Mutating a nanobody against a DUF3775 protein

Our target was a DUF3775 domain-containing protein from Pseudomonadota: MLTISPEKICFILIKAREFDAKVEPLEEIPGSNPADDRDIEILEDFKDDPTAEELLSAIGSLNVDEQLDLLALLLIGRGDYTAEEWEEARAEAQVMRTDNIADYLMGTPNLGDLLEEGMSAFNLSCEDVNLAHL

We started from this nanobody: QVQLVESGGGLVRTGGSLRLSCAASGSLRDAGSLKWYRQAPGLQREWIATIYFNGYKLYASSVEGRFTGSRENEETVYLYLNNLEPEDTAVYYCEVFDLRTGVDYWGQGTQVTVSS

Predicted starting complex, target first:
């Protein structure tokens, strides 16, 4: 069912909560064309924000199947699907996955809470995950 | 479907200020940000700002410190243009990419003209 490890989900969850605590952007931000953006180009846009860089890097390190799992988990946490509808959520995630997925995830309000809600639908909790390796 | 409408453009003197708005109809639930672009006559469209829906903001170096974006509510994003210069004269557009449809939605644009 889930290909992405709970440890990776929880790292992203923790970094998303730190990012949502929001610090005003620094003065210098490189211009780029988001329509052609890749994970590396988006990372350069956040260059002066270590919290944003950590979150973007964690998302960018995921392979395709892990990104699809993460997005499907988010859809379940949003309430679009139940855990019993995992295959439907994964199919929707396949449609939604594009070069813009990092932009979407970085801009999702309360991303960490939504991922936690999705995890709980599978009886997973970040309290049970060993994050000592982080 | 998402439809975007810009407004608030106009004629203003050098050093003046304007507030542009981008009003969205339809759901922005499957988008992470709203972006502002501008296009001066004969030039390519230029990215100038990204307003992420969690409140984070990015600006092009050409407008940093002069332009400020904010999300007023689920349907409306503002772009405050301060200390305007003649080279800011352009049609200003907002854009949203919807992950579910895979479509870039653009507004019709609003003209900003800065006189010397």
């Amino acid at each position: 069912m889930l290909t992405i490890s709970p440890e990776k989900i929880c790292f992203i969850l923790i970094k998303a909560r730190e990012f949502d605590a929001k610090v005003e952007p620094l003065e210098e931000i490189p211009g780029s064309n988001p329509a052609d953006d890749r994970d590396i180009e988006i990372l350069e846009d956040f260059k002066d924000d270590p919290t944003a860089e950590e979150l973007l890097s964690a998302i960018g390190s995921l392979n395709v199947d892990e990104q699809l799992d993460l997005l499907a988990l988010l859809l379940i946490g949003r309430g679009d699907y139940t855990a019993e509808e995992w295959e439907e959520a994964r199919a929707e995630a396949q449609v939604m996955r594009t070069d813009n997925i990092a932009d979407y995830l970085m801009g999702t309000p309360n991303l960490g809470d939504l991922l936690e809600e999705g995890m709980s639908a599978f009886n997973l909790s970040c309290e049970d995950v060993n994050l000592a390796h982080l | 479907q998402v439809q975007l409408v810009e407004s608030g453009g106009g004629l203003v003197r050098t050093g003046g200020s304007l507030r542009l708005s981008c009003a969205a109809s339809g759901s922005l639930r499957d988008a992470g940000s709203l972006k502002w672009y501008r296009q001066a006559p004969g030039l390519q469209r230029e990215w100038i700002a990204t307003i992420y829906f969690n409140g984070y903001k990015l600006y092009a170096s050409s407008v940093e410190g002069r332009f400020t974006g904010s999300r007023e509510n689920e349907e409306t994003v503002y772009l405050y243009l301060n200390n305007l210069e003649p080279e800011d004269t352009a049609v200003y557009y907002c854009e949203v990419f919807d992950l579910r449809t895979g479509v870039d939605y653009w507004g019709q644009g609003t003209q900003v003209t800065v006189s010397s």

The site was largely helical and rich in acidic residues. At the outset, the binder's CDR1 reached target Arg78, Asp80 and Asp103, CDR2 lay against Phe19, Phe46 and Gly107, and CDR3 met Glu92, Met96 and Tyr104.

Nothing was tested at the bench: every structure and every effect on binding is a model's prediction. Each round made one binder mutation in the reference, meaning the best design up to that point. Numbering runs sequentially along each chain, not by an antibody scheme.

1. L58F, in CDR2, was predicted to be tolerated, ranking about level with the reference. Leucine had rested on target Phe46, and phenylalanine also reached Ile29, Gly31 and Asp45. Meanwhile, binder Lys35 and Tyr52 left target Asp103 for Glu41 and Asp45, respectively. These gains and losses may have cancelled, and the reference stayed.

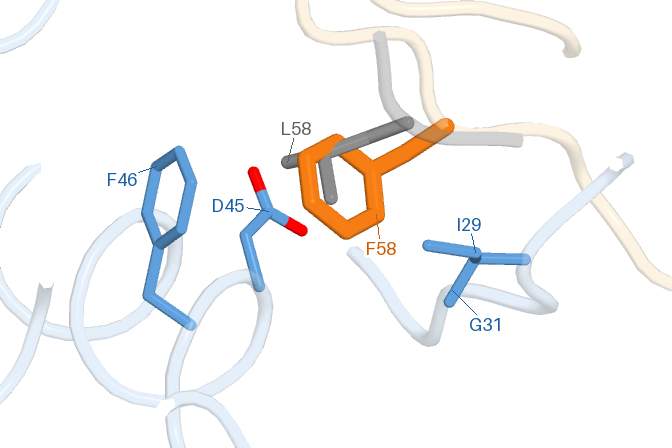
L58F with target Ile29, Gly31, Asp45 and Phe46, the old side chain in gray, the new in orange and the target in blue. Each close-up shows one of several predicted models, with close polar atoms joined by dashes; a bond that most other predictions lack is treated as absent in the text.

2. G55Y, also in CDR2, underperformed in silico. The glycine had no lasting contact with the target, and the variant could not be placed reliably. Contacts do not explain this, though the loop may need glycine's flexibility.

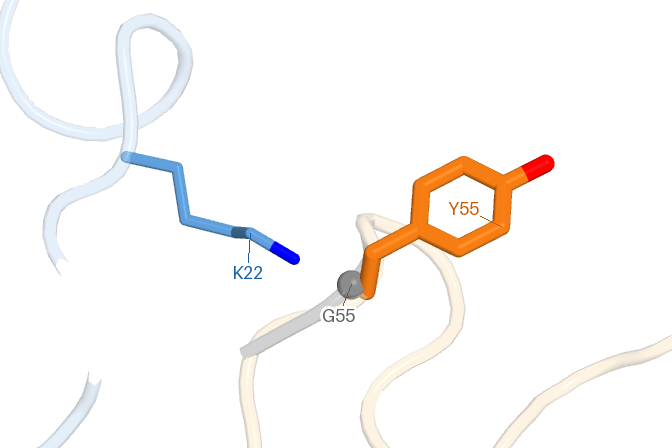
G55Y on the reference pose, with target Lys22.

3. G32F, in CDR1, ranked far lower. Glycine had only grazed target Asp103, Tyr104 and Gly107, and with phenylalanine the model found no convincing complex. There was probably no room for a ring so close to that surface.

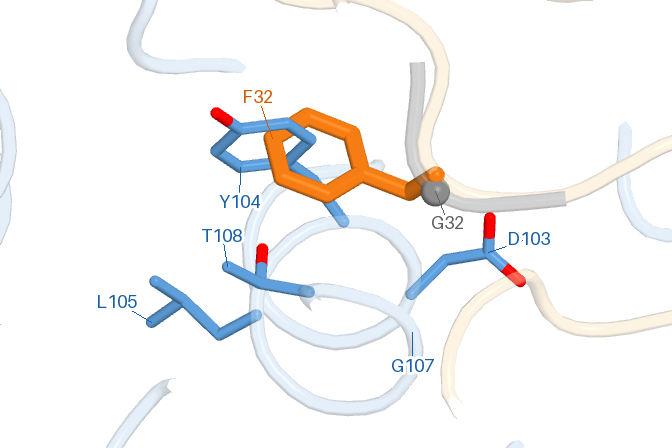
G32F on the reference pose, with target Asp103, Tyr104 and Gly107.

4. L58V was predicted to stabilize the complex and became the reference. The pose shifted, and valine lay against target Glu28 and Asp45 instead of Phe46. Binder Tyr52 moved its packing from Asp103 to Asp45 and formed a hydrogen bond there, while Leu99 gained target Asn100. The costs included binder Lys35's salt bridge to Asp103 and Tyr56's hydrogen bond to Asp49. The shorter side chain may have let the nanobody settle better overall.

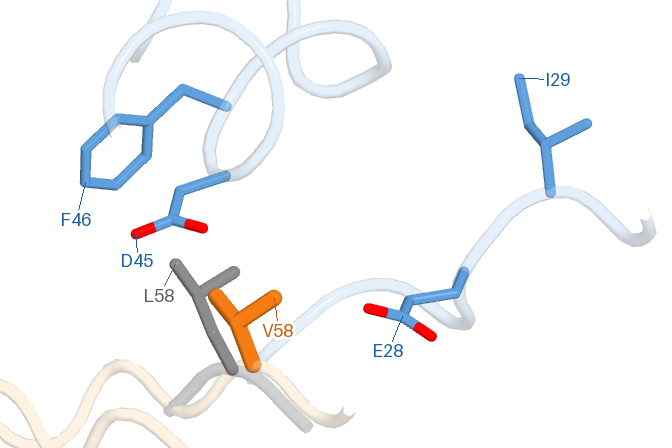
L58V with target Glu28, Ile29, Asp45 and Phe46.

5. Y59N, next door in CDR2, outperformed the reference in silico and replaced it. Tyrosine had brushed target Glu28, and asparagine brushed Ile29 and Gly31 as well. Such faint contacts do not explain the gain, although a smaller polar residue might sit more easily beside this acidic stretch.

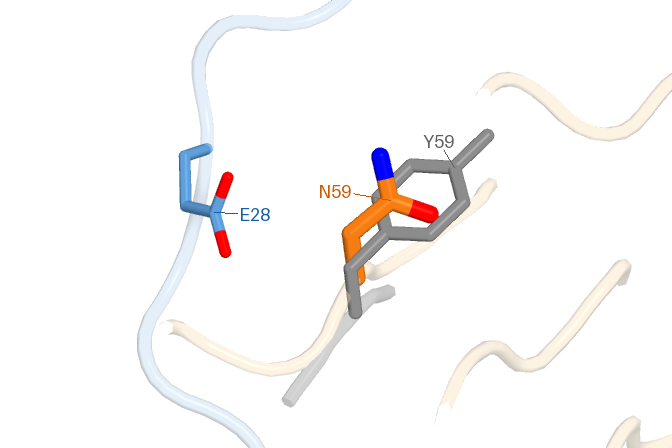
Y59N with target Glu28.

6. S33D, in CDR1, was predicted to be severely damaging. Serine had hydrogen-bonded to target Asp103, whereas the aspartate variant had no dependable pose. Replacing a hydroxyl donor with a carboxylate presumably put two negative charges face to face.

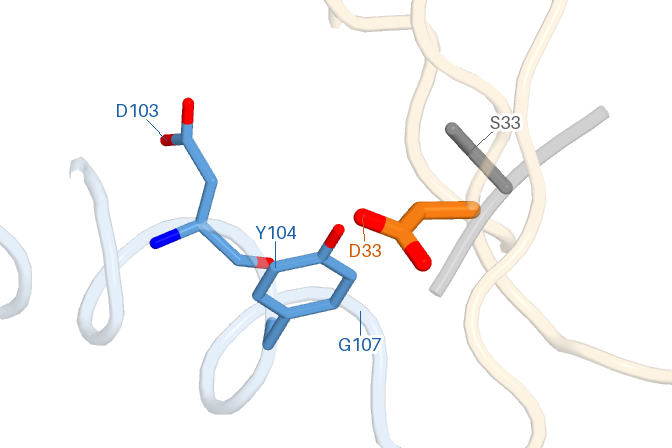
S33D with target Asp103, Tyr104 and Gly107.

7. Y52L, in CDR2, made binding far less likely, by the model. Tyrosine had nestled against target Ile42, Asp45, Phe46 and Gly107, with a hydrogen bond to Asp45. The leucine variant could not be positioned with confidence. Leucine is hydrophobic too, but probably could replace neither the broad ring nor the hydroxyl.

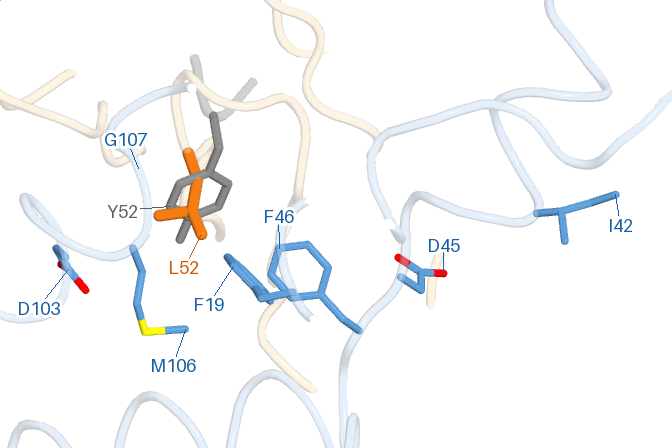
Y52L with target Ile42, Asp45, Phe46 and Gly107.

8. N54D, in the same loop, was predicted to destabilize the complex greatly. Asparagine had hydrogen-bonded to the backbone of target Met106, while its own main chain bonded to Gly107. With aspartate the pose became uncertain. The shape is nearly identical, so the likely causes were the lost amide donor and a new negative charge near target Asp20.

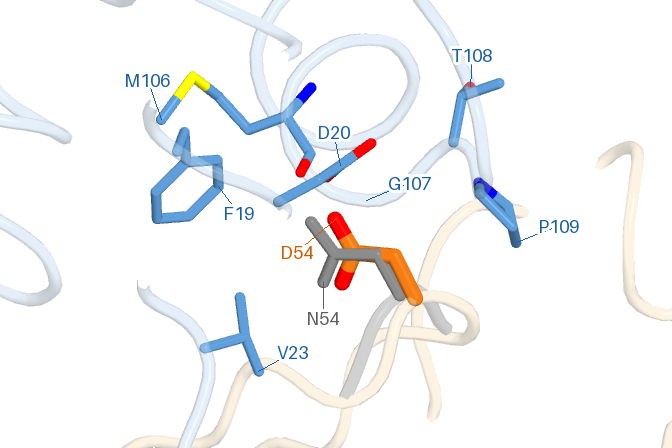
N54D on the reference pose, with target Asp20, Met106 and Gly107.

9. Y52V underperformed by a wide margin in silico. Where tyrosine had spanned target Ile42, Asp45, Phe46 and Gly107, valine gave no credible binding mode. Shorter still than leucine, it would be expected to leave a gap and offer Asp45 no hydrogen bond.

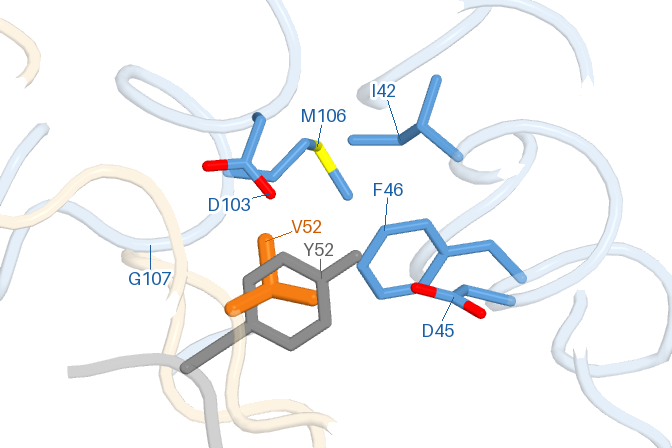
Y52V on the reference pose, with target Ile42, Asp45, Phe46 and Gly107.

10. N54F ranked far below the reference. Asparagine had fitted closely against target Met106 and Gly107, and the model could not settle on a pose for the variant. Phenylalanine is uncharged, so the aspartate's charge was unlikely to be the whole story: neither side chain can donate a hydrogen bond.

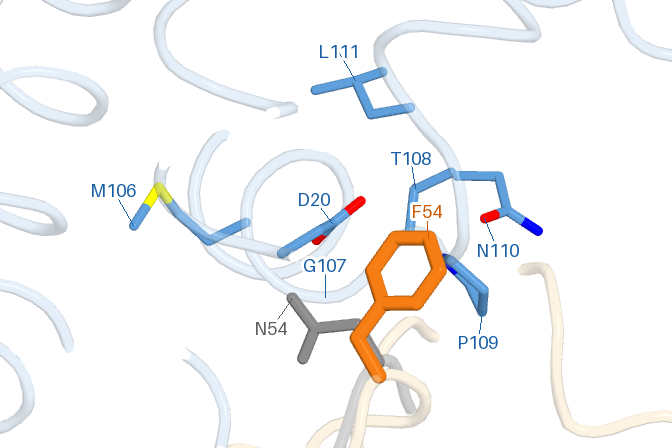
N54F on the reference pose, with target Met106, Gly107, Thr108 and Pro109.

11. With N54W, the nanobody was much less likely to bind, by the model. Again no reliable complex emerged in place of asparagine's bonds to target Met106 and Gly107. Tryptophan does have a donor, but on a large rigid ring, suggesting that size and geometry matter here too.

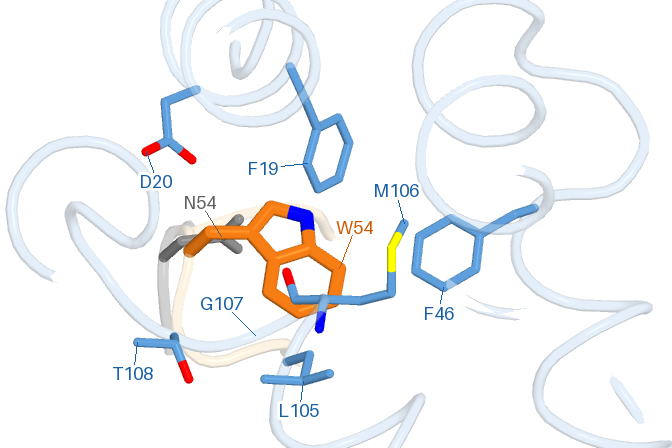
N54W on the reference pose, with target Phe19, Met106 and Gly107.

12. V58D was predicted to be highly damaging. Valine had by now been resting on target Ile29 and Asp45. In a shifted pose, aspartate touched Phe46 and formed a salt bridge with Lys47, and binder Tyr56 gained Ala52. However, binder Tyr52 lost its hold on Asp45, and Phe53 came off target Pro109. Repulsion from Asp45 may have displaced the loop, costing more than the new salt bridge returned.

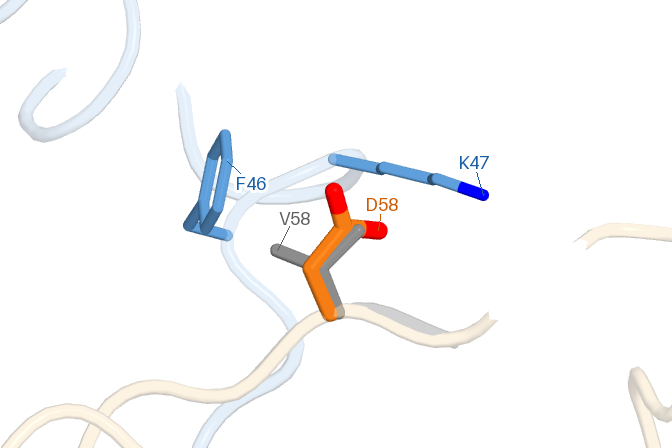
V58D with target Phe46 and Lys47, the old binder laid onto the new pose.

13. T50K, at the start of CDR2, was predicted to be strongly advantageous and became the reference. Threonine had scarcely reached target Asp45, but lysine formed salt bridges with Glu41, Asp45 and Asp103. Binder Tyr52 also gained target Met106, and binder Lys57 and Asn59 made main-chain hydrogen bonds with Glu27. A long, positive side chain seems well suited to this cluster of acids, and may have steadied the rest of the loop.

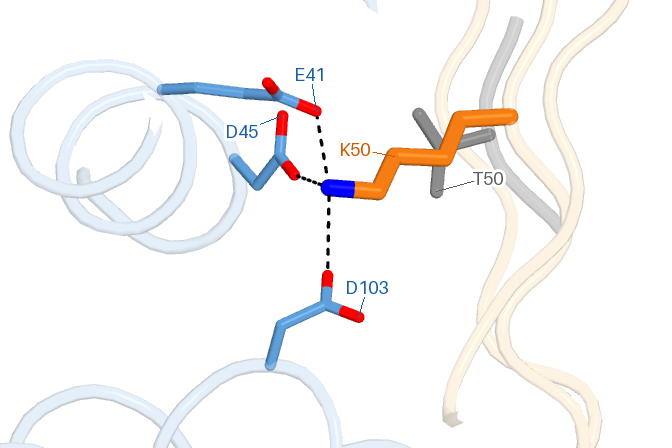
T50K with target Glu41, Asp45 and Asp103.

14. Y52K was predicted to destabilize the complex severely. Tyrosine had been hydrogen-bonding to target Asp45 and lying against Phe46, Asp103, Met106 and Gly107; lysine yielded no trustworthy pose. Despite the nearby acids, a positive charge apparently could not substitute for the ring, particularly with binder Lys50 already serving them.

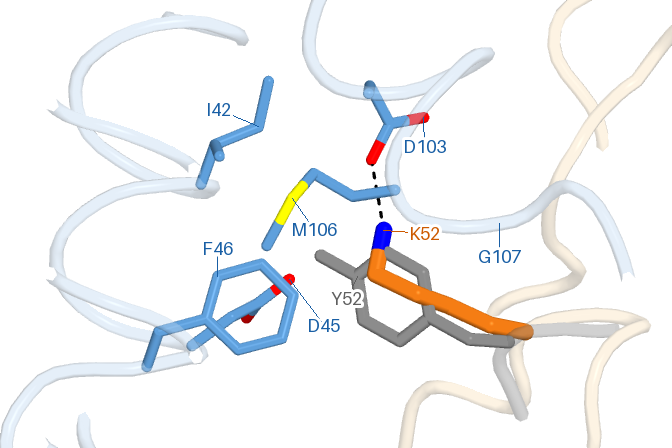
Y52K with target Asp45, Phe46, Asp103, Met106 and Gly107.

15. F97I, in CDR3, ranked much lower. Phenylalanine had leaned on target Arg38 and Asn100, and isoleucine kept only Arg38. Farther away, binder Asp30 lost target Met96, and binder Gly65 lost its backbone hydrogen bond to Glu28. The flat ring probably bridged its two partners as a branched chain could not.

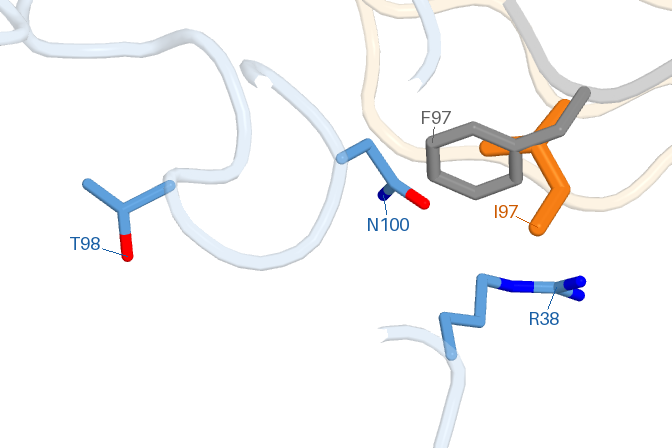
F97I with target Arg38, Thr98 and Asn100.

The best design came from round 13, carried L58V, Y59N and T50K, and far outperformed the starting nanobody in silico: QVQLVESGGGLVRTGGSLRLSCAASGSLRDAGSLKWYRQAPGLQREWIAKIYFNGYKVNASSVEGRFTGSRENEETVYLYLNNLEPEDTAVYYCEVFDLRTGVDYWGQGTQVTVSS

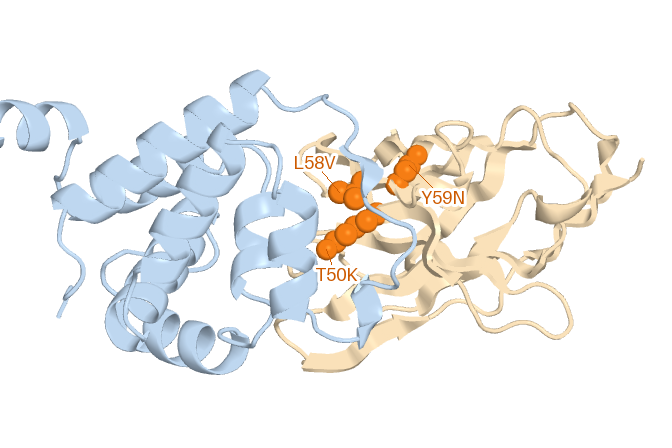
The final complex, with the target in pale blue, the binder in pale orange and the changed side chains as orange spheres.

So what does this target want? The predictions favor an interface centred on CDR2: lysine at binder position 50 for target Glu41, Asp45 and Asp103, tyrosine at 52 for broad packing and a bond to Asp45, and asparagine at 54 for the backbone of Met106 and Gly107. They also favor compact, nonpolar valine at 58, asparagine over tyrosine at 59, a serine donor at 33 and an aromatic ring at 97.

In the modelled complex, binder Arg29, Asp30 and Arg100 added salt bridges around target Arg78, Asp80 and Glu92, while binder Glu95 and Asp104 paired with target Arg38, though none of these positions was varied. The predictions argue against negative charge at binder positions 33, 54 and 58, bulky rings at 32, 54 and 55, and giving up the rings at 52 and 97.